The target, a peptidase inhibitor from Streptomyces: MKFGTRRSVAVLAAGMGVFAASLSSAPAAQADSLGCPVAYVCFYSADGATTGYFQDITATWQTLSASRGAAAVFNARLRNGALLHFTNGATRCVRPGENRNDLRKIGTVDKIRIVTSDNC

The starting design, a 90-residue minibinder: MSERFDEILRLIITFVERNITDPKLRREIMKILRKIRKAGEKDNSEKIKKYIKEIIRVARENMSPDDFSYIPLIFLLKQLLAEVEREEAQ

Backbone model:
């Protein structure tokens, strides 16, 4: 693992007490200053802050917490589409290498599922 | 070059194709990316680093800081540069 200025986080894990459940992935803590690490799908608030990092391919939906209602998303994977679910029932596929900044025009994103297909 | 170098380079190429909407800028960046690929085939790390820095300069000069594609592109290029430097130190 390498990244410009380290500070990776050993720390990981967790953070302040309540924050212990926050982004525990080392790339997540550094990515706010460095963007979205390769192989991750990253969500952004309307202010541009990274709010979540996802890397697991799953058979079921992963519910968003800090990334619920995100304004934008970037799929920094070479493979595997990121299927997004919105509270109004809409779904959208974000293909490998695609970014979108129009999520709030669609609705409130509330779940993600990274799938094996590139095109969902 | 390493498998990780190739992976990051392919992602950057895909990113530029899918997200850089200005066709003149997209073509300019793609031209430099092809030079990076050729230099990578010859393990010419000095040329690779030169061309990576050239794309960073082109993006900085031609993309708005508010362009949602700007920060991700710069970050990917820095990851590619770091990988080249890691291989040199190997």

The binder met the target with helices 1 and 4. The site centred on target F74, an aromatic residue on a strand. Nearby loops offered nonpolar surface at L34, G35, C36, V38, A76 and L78, while the target's R95 to N101 stretch supplied hydrogen-bonding groups. All structures and binding outcomes here came from computation, with nothing measured. Each round made one replacement in the parent, the best design up to that point.

## Round 1: Q79L

Binder Q79, on helix 4, only grazed target C36, P37 and V38. The sequence containing Q79L was predicted to bind more loosely. Leucine merely brushed target V38, while binder F68 lost target Y44 and binder S69 lost its hydrogen bond to target N99. Those losses may explain the decline. The starting design remained the parent.

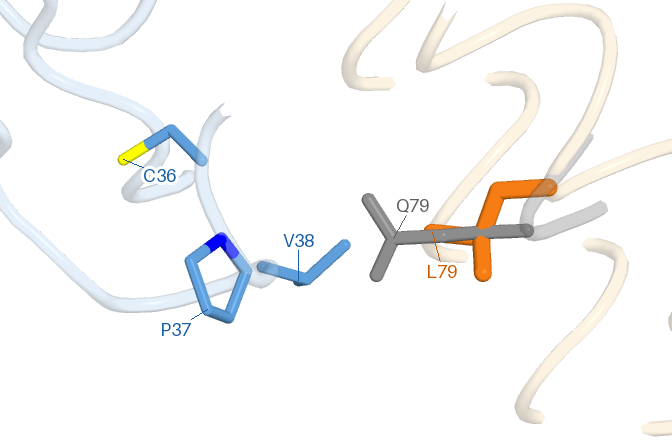
Q79L beside target C36, P37 and V38, with the old side chain gray, the new one orange and target residues blue. In every panel, a dashed line is a polar contact in that particular model; a bond that most other predictions lack is treated as absent in the text.

## Round 2: E7R

Binder E7, on helix 1, lay against target L78. With E7R, predicted binding deteriorated relative to the parent. Arginine kept that contact, but the hydrogen bond from binder S69 to target N99 disappeared. Nothing local explained the cost of reversing the charge, and E7 stayed.

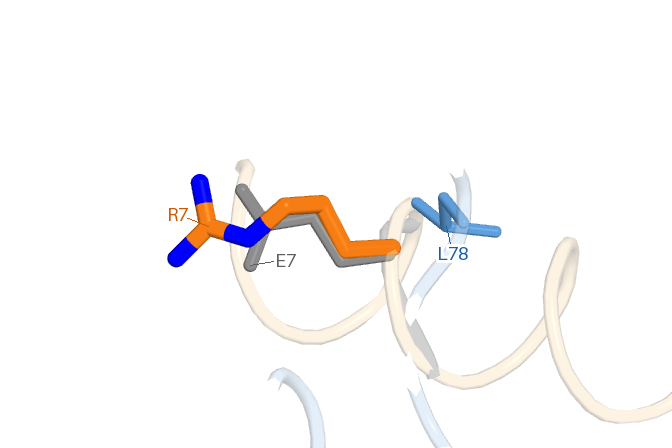
E7R beside target L78, with the old binder laid onto the new pose.

## Round 3: F68M

Binder F68, on helix 4, nestled among target Y44, A72, N99 and N101. F68M was computed to be unfavorable and was dropped. Methionine packed only against target N101, with a backbone hydrogen bond to N99. A flexible chain probably could not cover this patch as the broad ring had.

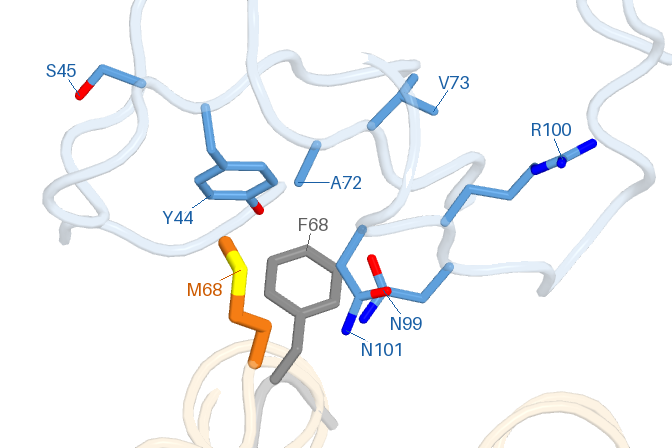
F68M among target Y44, A72, N99, N101 and their neighbours.

## Round 4: F75A

Binder F75, on helix 4, covered target L34, G35 and C36. The F75A variant was expected to leave the binder about as able to bind. Alanine still reached target L34 and G35, suggesting that the ring added little. The parent was kept.

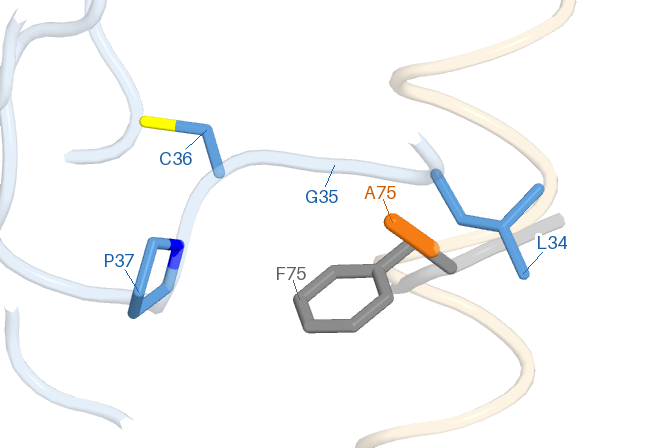
F75A along target L34, G35, C36 and P37.

## Round 5: L76N

Binder L76, on helix 4, rested on target F74. The sequence containing L76N was predicted to bind far more loosely and was discarded. Asparagine only skimmed target C36 and F74. Binder L11 also lost target V38, although binder F15 gained target N99. A polar amide was probably a poor substitute for leucine against the aromatic ring.

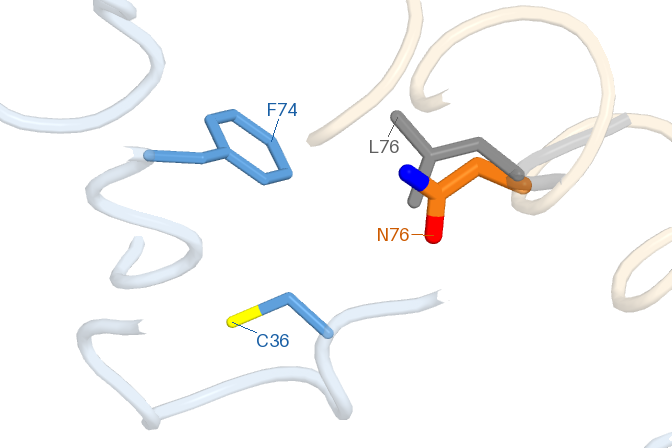
L76N near target C36 and F74, with the old binder laid onto the new pose.

## Round 6: L11D

Binder L11, on helix 1, sat among target V38, A76 and L78. With L11D, predicted binding deteriorated sharply. The variant could not be placed reliably, so its contacts were unknown. The likely cause was the cost of stripping water from a carboxylate in a nonpolar patch. L11 stayed.

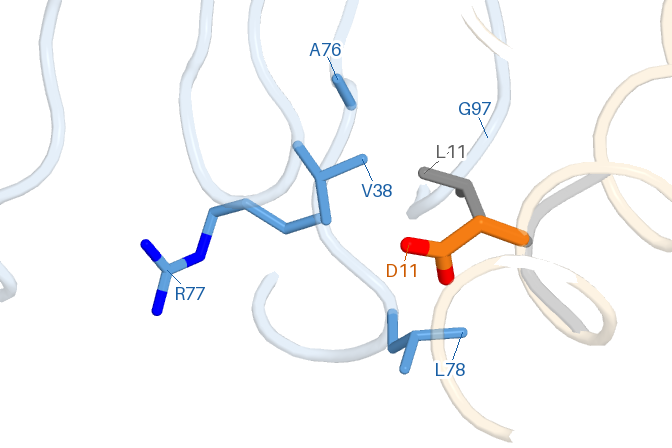
L11D near target V38, A76 and L78, with the variant laid onto the earlier pose.

## Round 7: I71L

Binder I71, on helix 4, had no consistent target contact. I71L was computed to be favorable. Leucine reached target L34, probably because moving the branch one carbon outward brought a methyl group within packing distance. This variant became the parent.

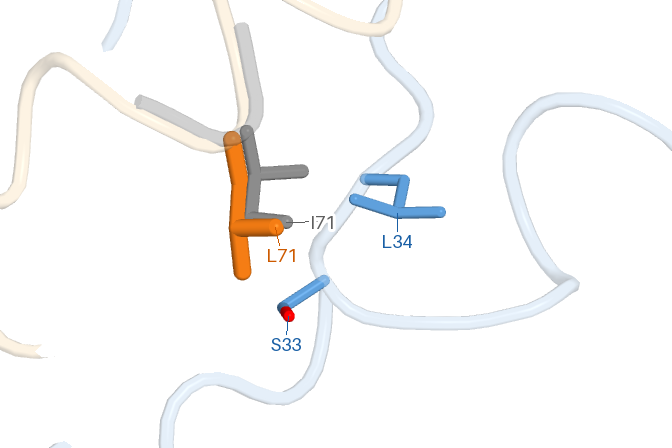
I71L beside target S33 and L34.

## Round 8: F15A

Binder F15, on helix 1, leaned on target F74. The F15A variant was expected to bind about as well as the parent. Alanine just brushed target G97. Binder N19 gained a hydrogen bond to target N99, while binder L11, F75 and Q79 lost contacts with target L78, C36 and V38, respectively. The contacts did not clearly explain this tolerance. F15 stayed.

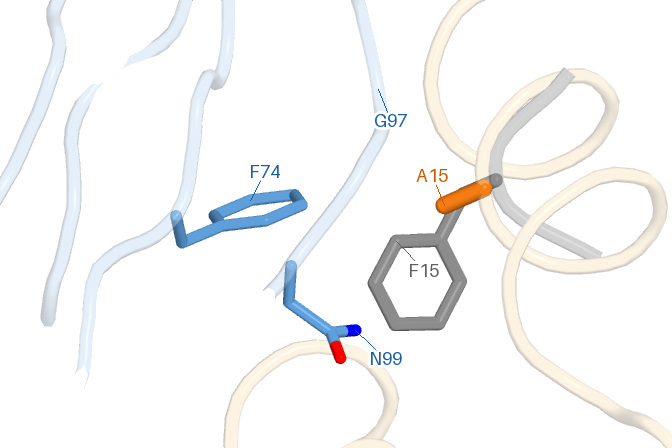
F15A near target F74, G97 and N99.

## Round 9: N19Y

Binder N19, on helix 1, hydrogen-bonded to the backbone of target G97 and N99 and lay against E98 and N99. The sequence containing N19Y was predicted to bind far more loosely. No dependable bound arrangement emerged. Tyrosine was presumably too bulky here and unable to reproduce the small amide's bonds. The parent stood.

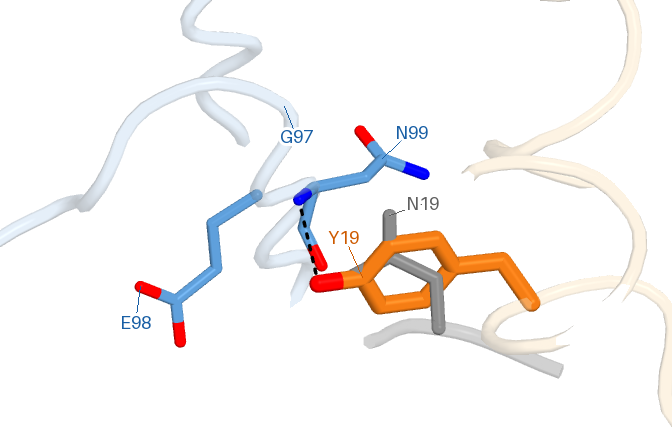
N19Y beside target G97, E98 and N99.

## Round 10: P72I

Binder P72, on helix 4, touched target F74. With P72I, predicted binding improved greatly. Isoleucine bridged target L34 and F74. Binder L11 gained target F74, and binder D66 and F68 reached target K2 and F3, respectively. In exchange, binder I8 and L11 left target V38, and L11 also left target L78.

The larger nonpolar side chain probably filled the space better, and removing proline may have eased the helix by restoring a backbone NH. The new parent carried I71L+P72I.

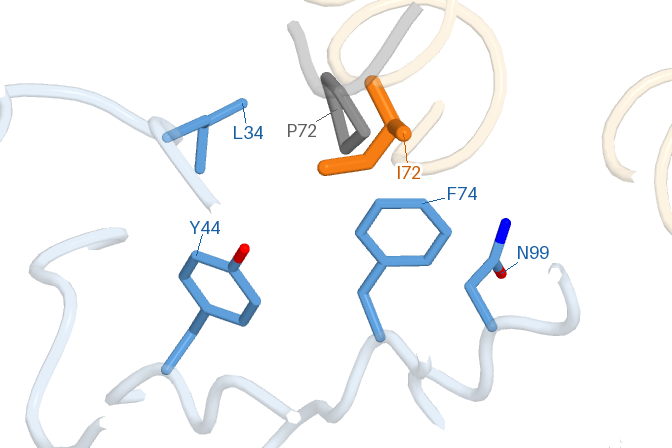
P72I among target L34, Y44, F74 and N99.

## Round 11: N44D

Binder N44, in a loop, made no lasting target contact. N44D had essentially no computed effect and was not kept. Aspartate also stayed clear of the target. Binder D66 lost target K2 and binder F68 lost target F3 and V73, suggesting that those contacts mattered little.

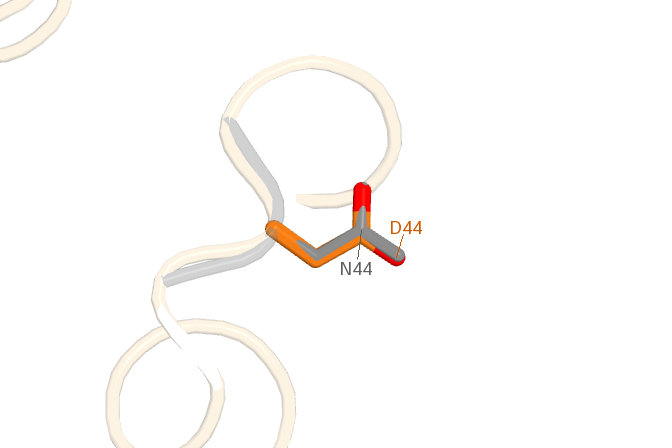
N44D with the old binder laid onto the new pose and no target residue close enough to draw.

## Round 12: R4L

Binder R4, early in helix 1, had no regular partner on the target. The R4L variant was expected to leave binding much as it was. Leucine found no partner either, so the position probably lay outside the interface. R4 stayed.

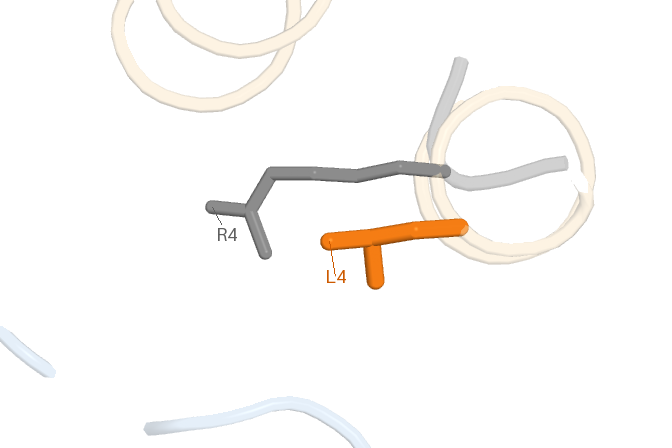
R4L, with no target residue close enough to draw.

## Round 13: F15A

Binder F15 still lay against target F74 when F15A was tried in the newer parent. This sequence was predicted to bind with about unchanged tightness. Alanine again grazed target G97, and binder N19 gained packing against target N99. The ring seemed dispensable in both backgrounds, but the parent was kept.

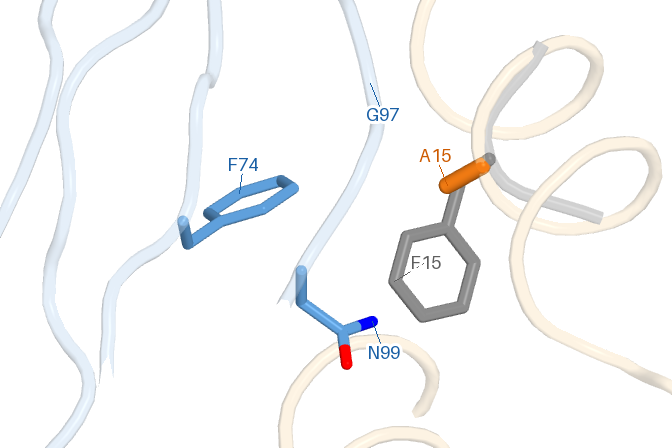
F15A near target F74, G97 and N99.

## Round 14: R10A

Binder R10, on helix 1, rested against target L78. With R10A, predicted binding persisted roughly unchanged. Alanine still met target L78, suggesting that the contact needed no long side chain. Binder D66 lost target K2, and binder F68 and L71 lost target F3, at no evident cost. R10 stayed.

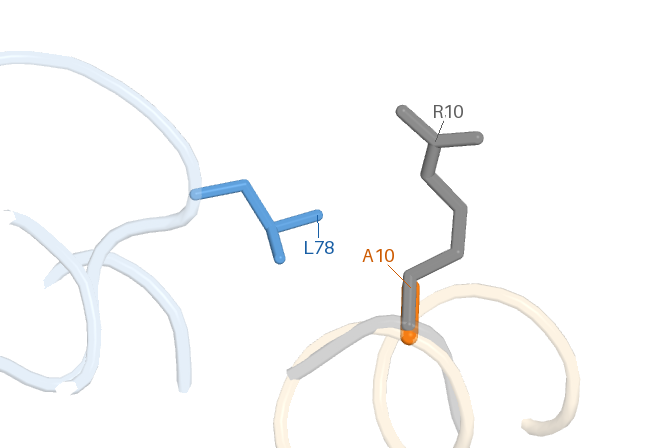
R10A beside target L78.

## Round 15: R10E

R10E reversed the charge of the same binder residue next to target L78. It was computed to be about neutral. Glutamate kept the contact, and binder I72 gained target N99. Charge apparently mattered little at position 10, and the parent stood.

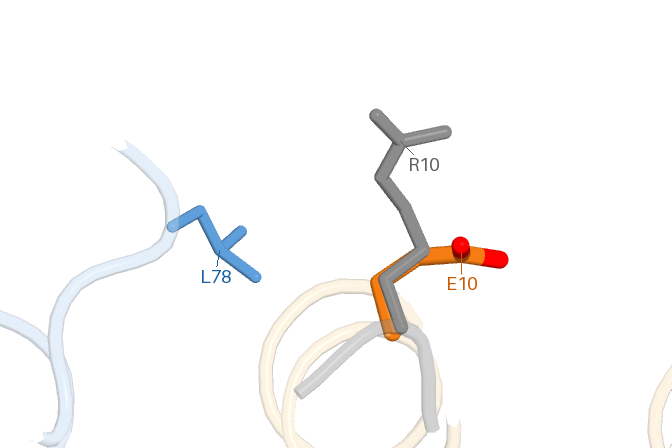
R10E beside target L78.

## Round 16: Y70F

Binder Y70, on helix 4, did not consistently reach the target. The Y70F variant was expected to be about equally able to bind. Phenylalanine also found no partner, so the hydroxyl probably contributed little. Binder I72 gained target N99 and binder F68 lost target V73. Y70 stayed.

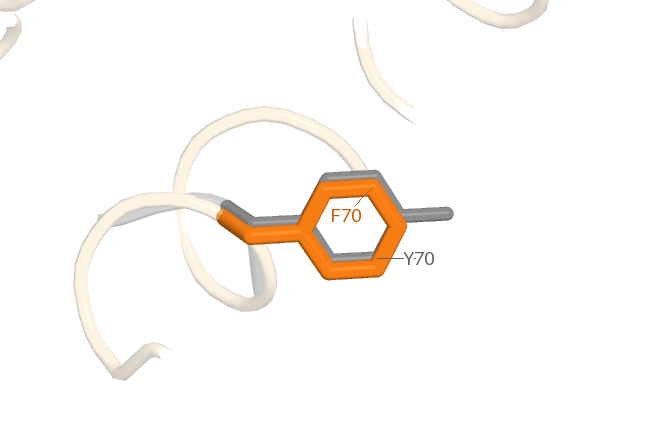
Y70F, with no target residue close enough to draw.

## Round 17: F15L

F15L placed leucine where the binder's ring met target F74. This sequence was predicted to bind more loosely and was dropped. Leucine kept that contact, but binder L76 lost target F74. Binder D66 gained a hydrogen bond to the backbone of target T5, and binder I72 reached target N99. Since alanine had been tolerated, the likelier fault was leucine's branched shape disturbing nearby packing, rather than the missing ring.

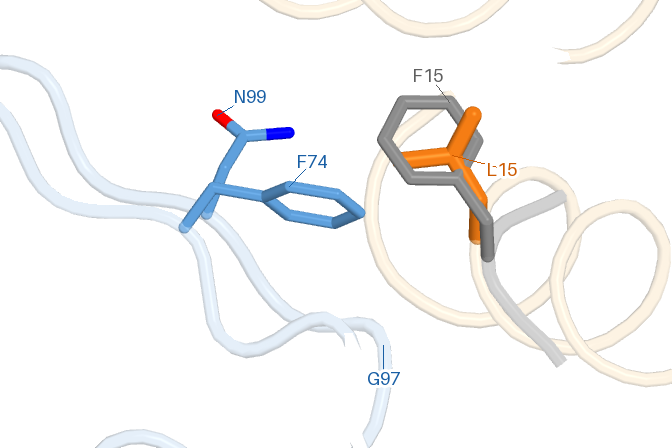
F15L near target F74, G97 and N99.

## Round 18: Q79Y

Binder Q79 had no persistent target contact in this parent. With Q79Y, predicted binding held about level. Tyrosine settled against target V38, but binder L71 lost target F3 and binder F75 lost target L34, perhaps offsetting the gain. The replacement was not kept.

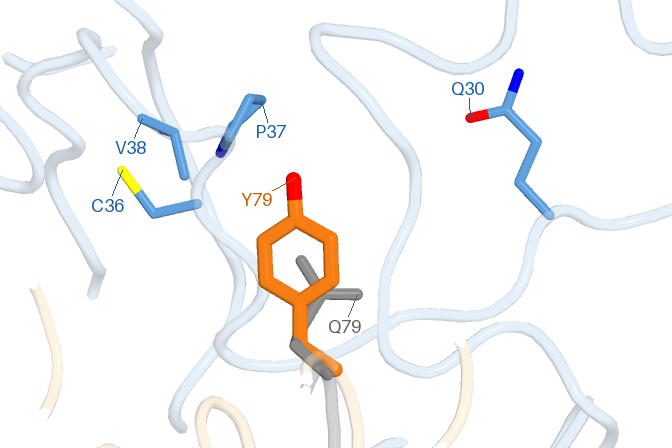
Q79Y near target Q30, C36, P37 and V38.

## Final design

The best design carried I71L+P72I and was predicted to bind far better than the start, with a confidently modelled interface.

Its sequence: MSERFDEILRLIITFVERNITDPKLRREIMKILRKIRKAGEKDNSEKIKKYIKEIIRVARENMSPDDFSYLILIFLLKQLLAEVEREEAQ

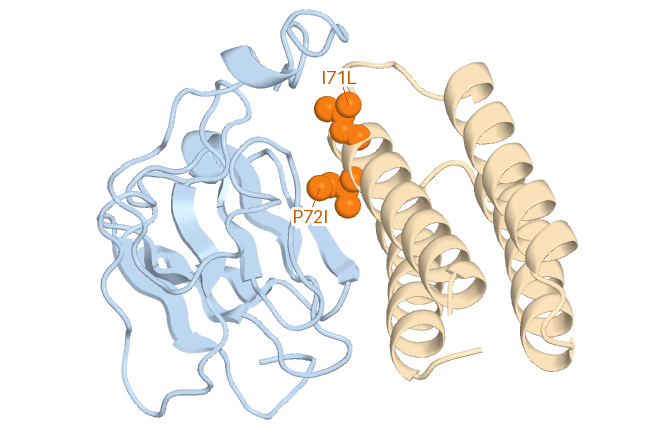
The whole final complex, with the target pale blue, the binder pale orange and the side chains of I71L+P72I as orange spheres.

## What the target wanted

The predictions favored nonpolar coverage of target F74 and L34. On binder helix 4, this meant leucine at 71, isoleucine in place of proline at 72, and leucine at 76, with an aromatic ring at 68 against target Y44, A72 and the N99 to N101 stretch. On helix 1, they favored leucine at 11 against target F74 and A76, and a small amide at 19 to bond with the backbone of target G97 and N99.

The changes most to avoid were aspartate at binder position 11, tyrosine at 19 and asparagine at 76. E7R, F15L, F68M and Q79L carried smaller predicted costs. Binder positions 4, 10, 44, 70 and 75 tolerated the replacements tried, as did 15 with alanine and 79 with tyrosine, so touching the target did not by itself make a side chain important.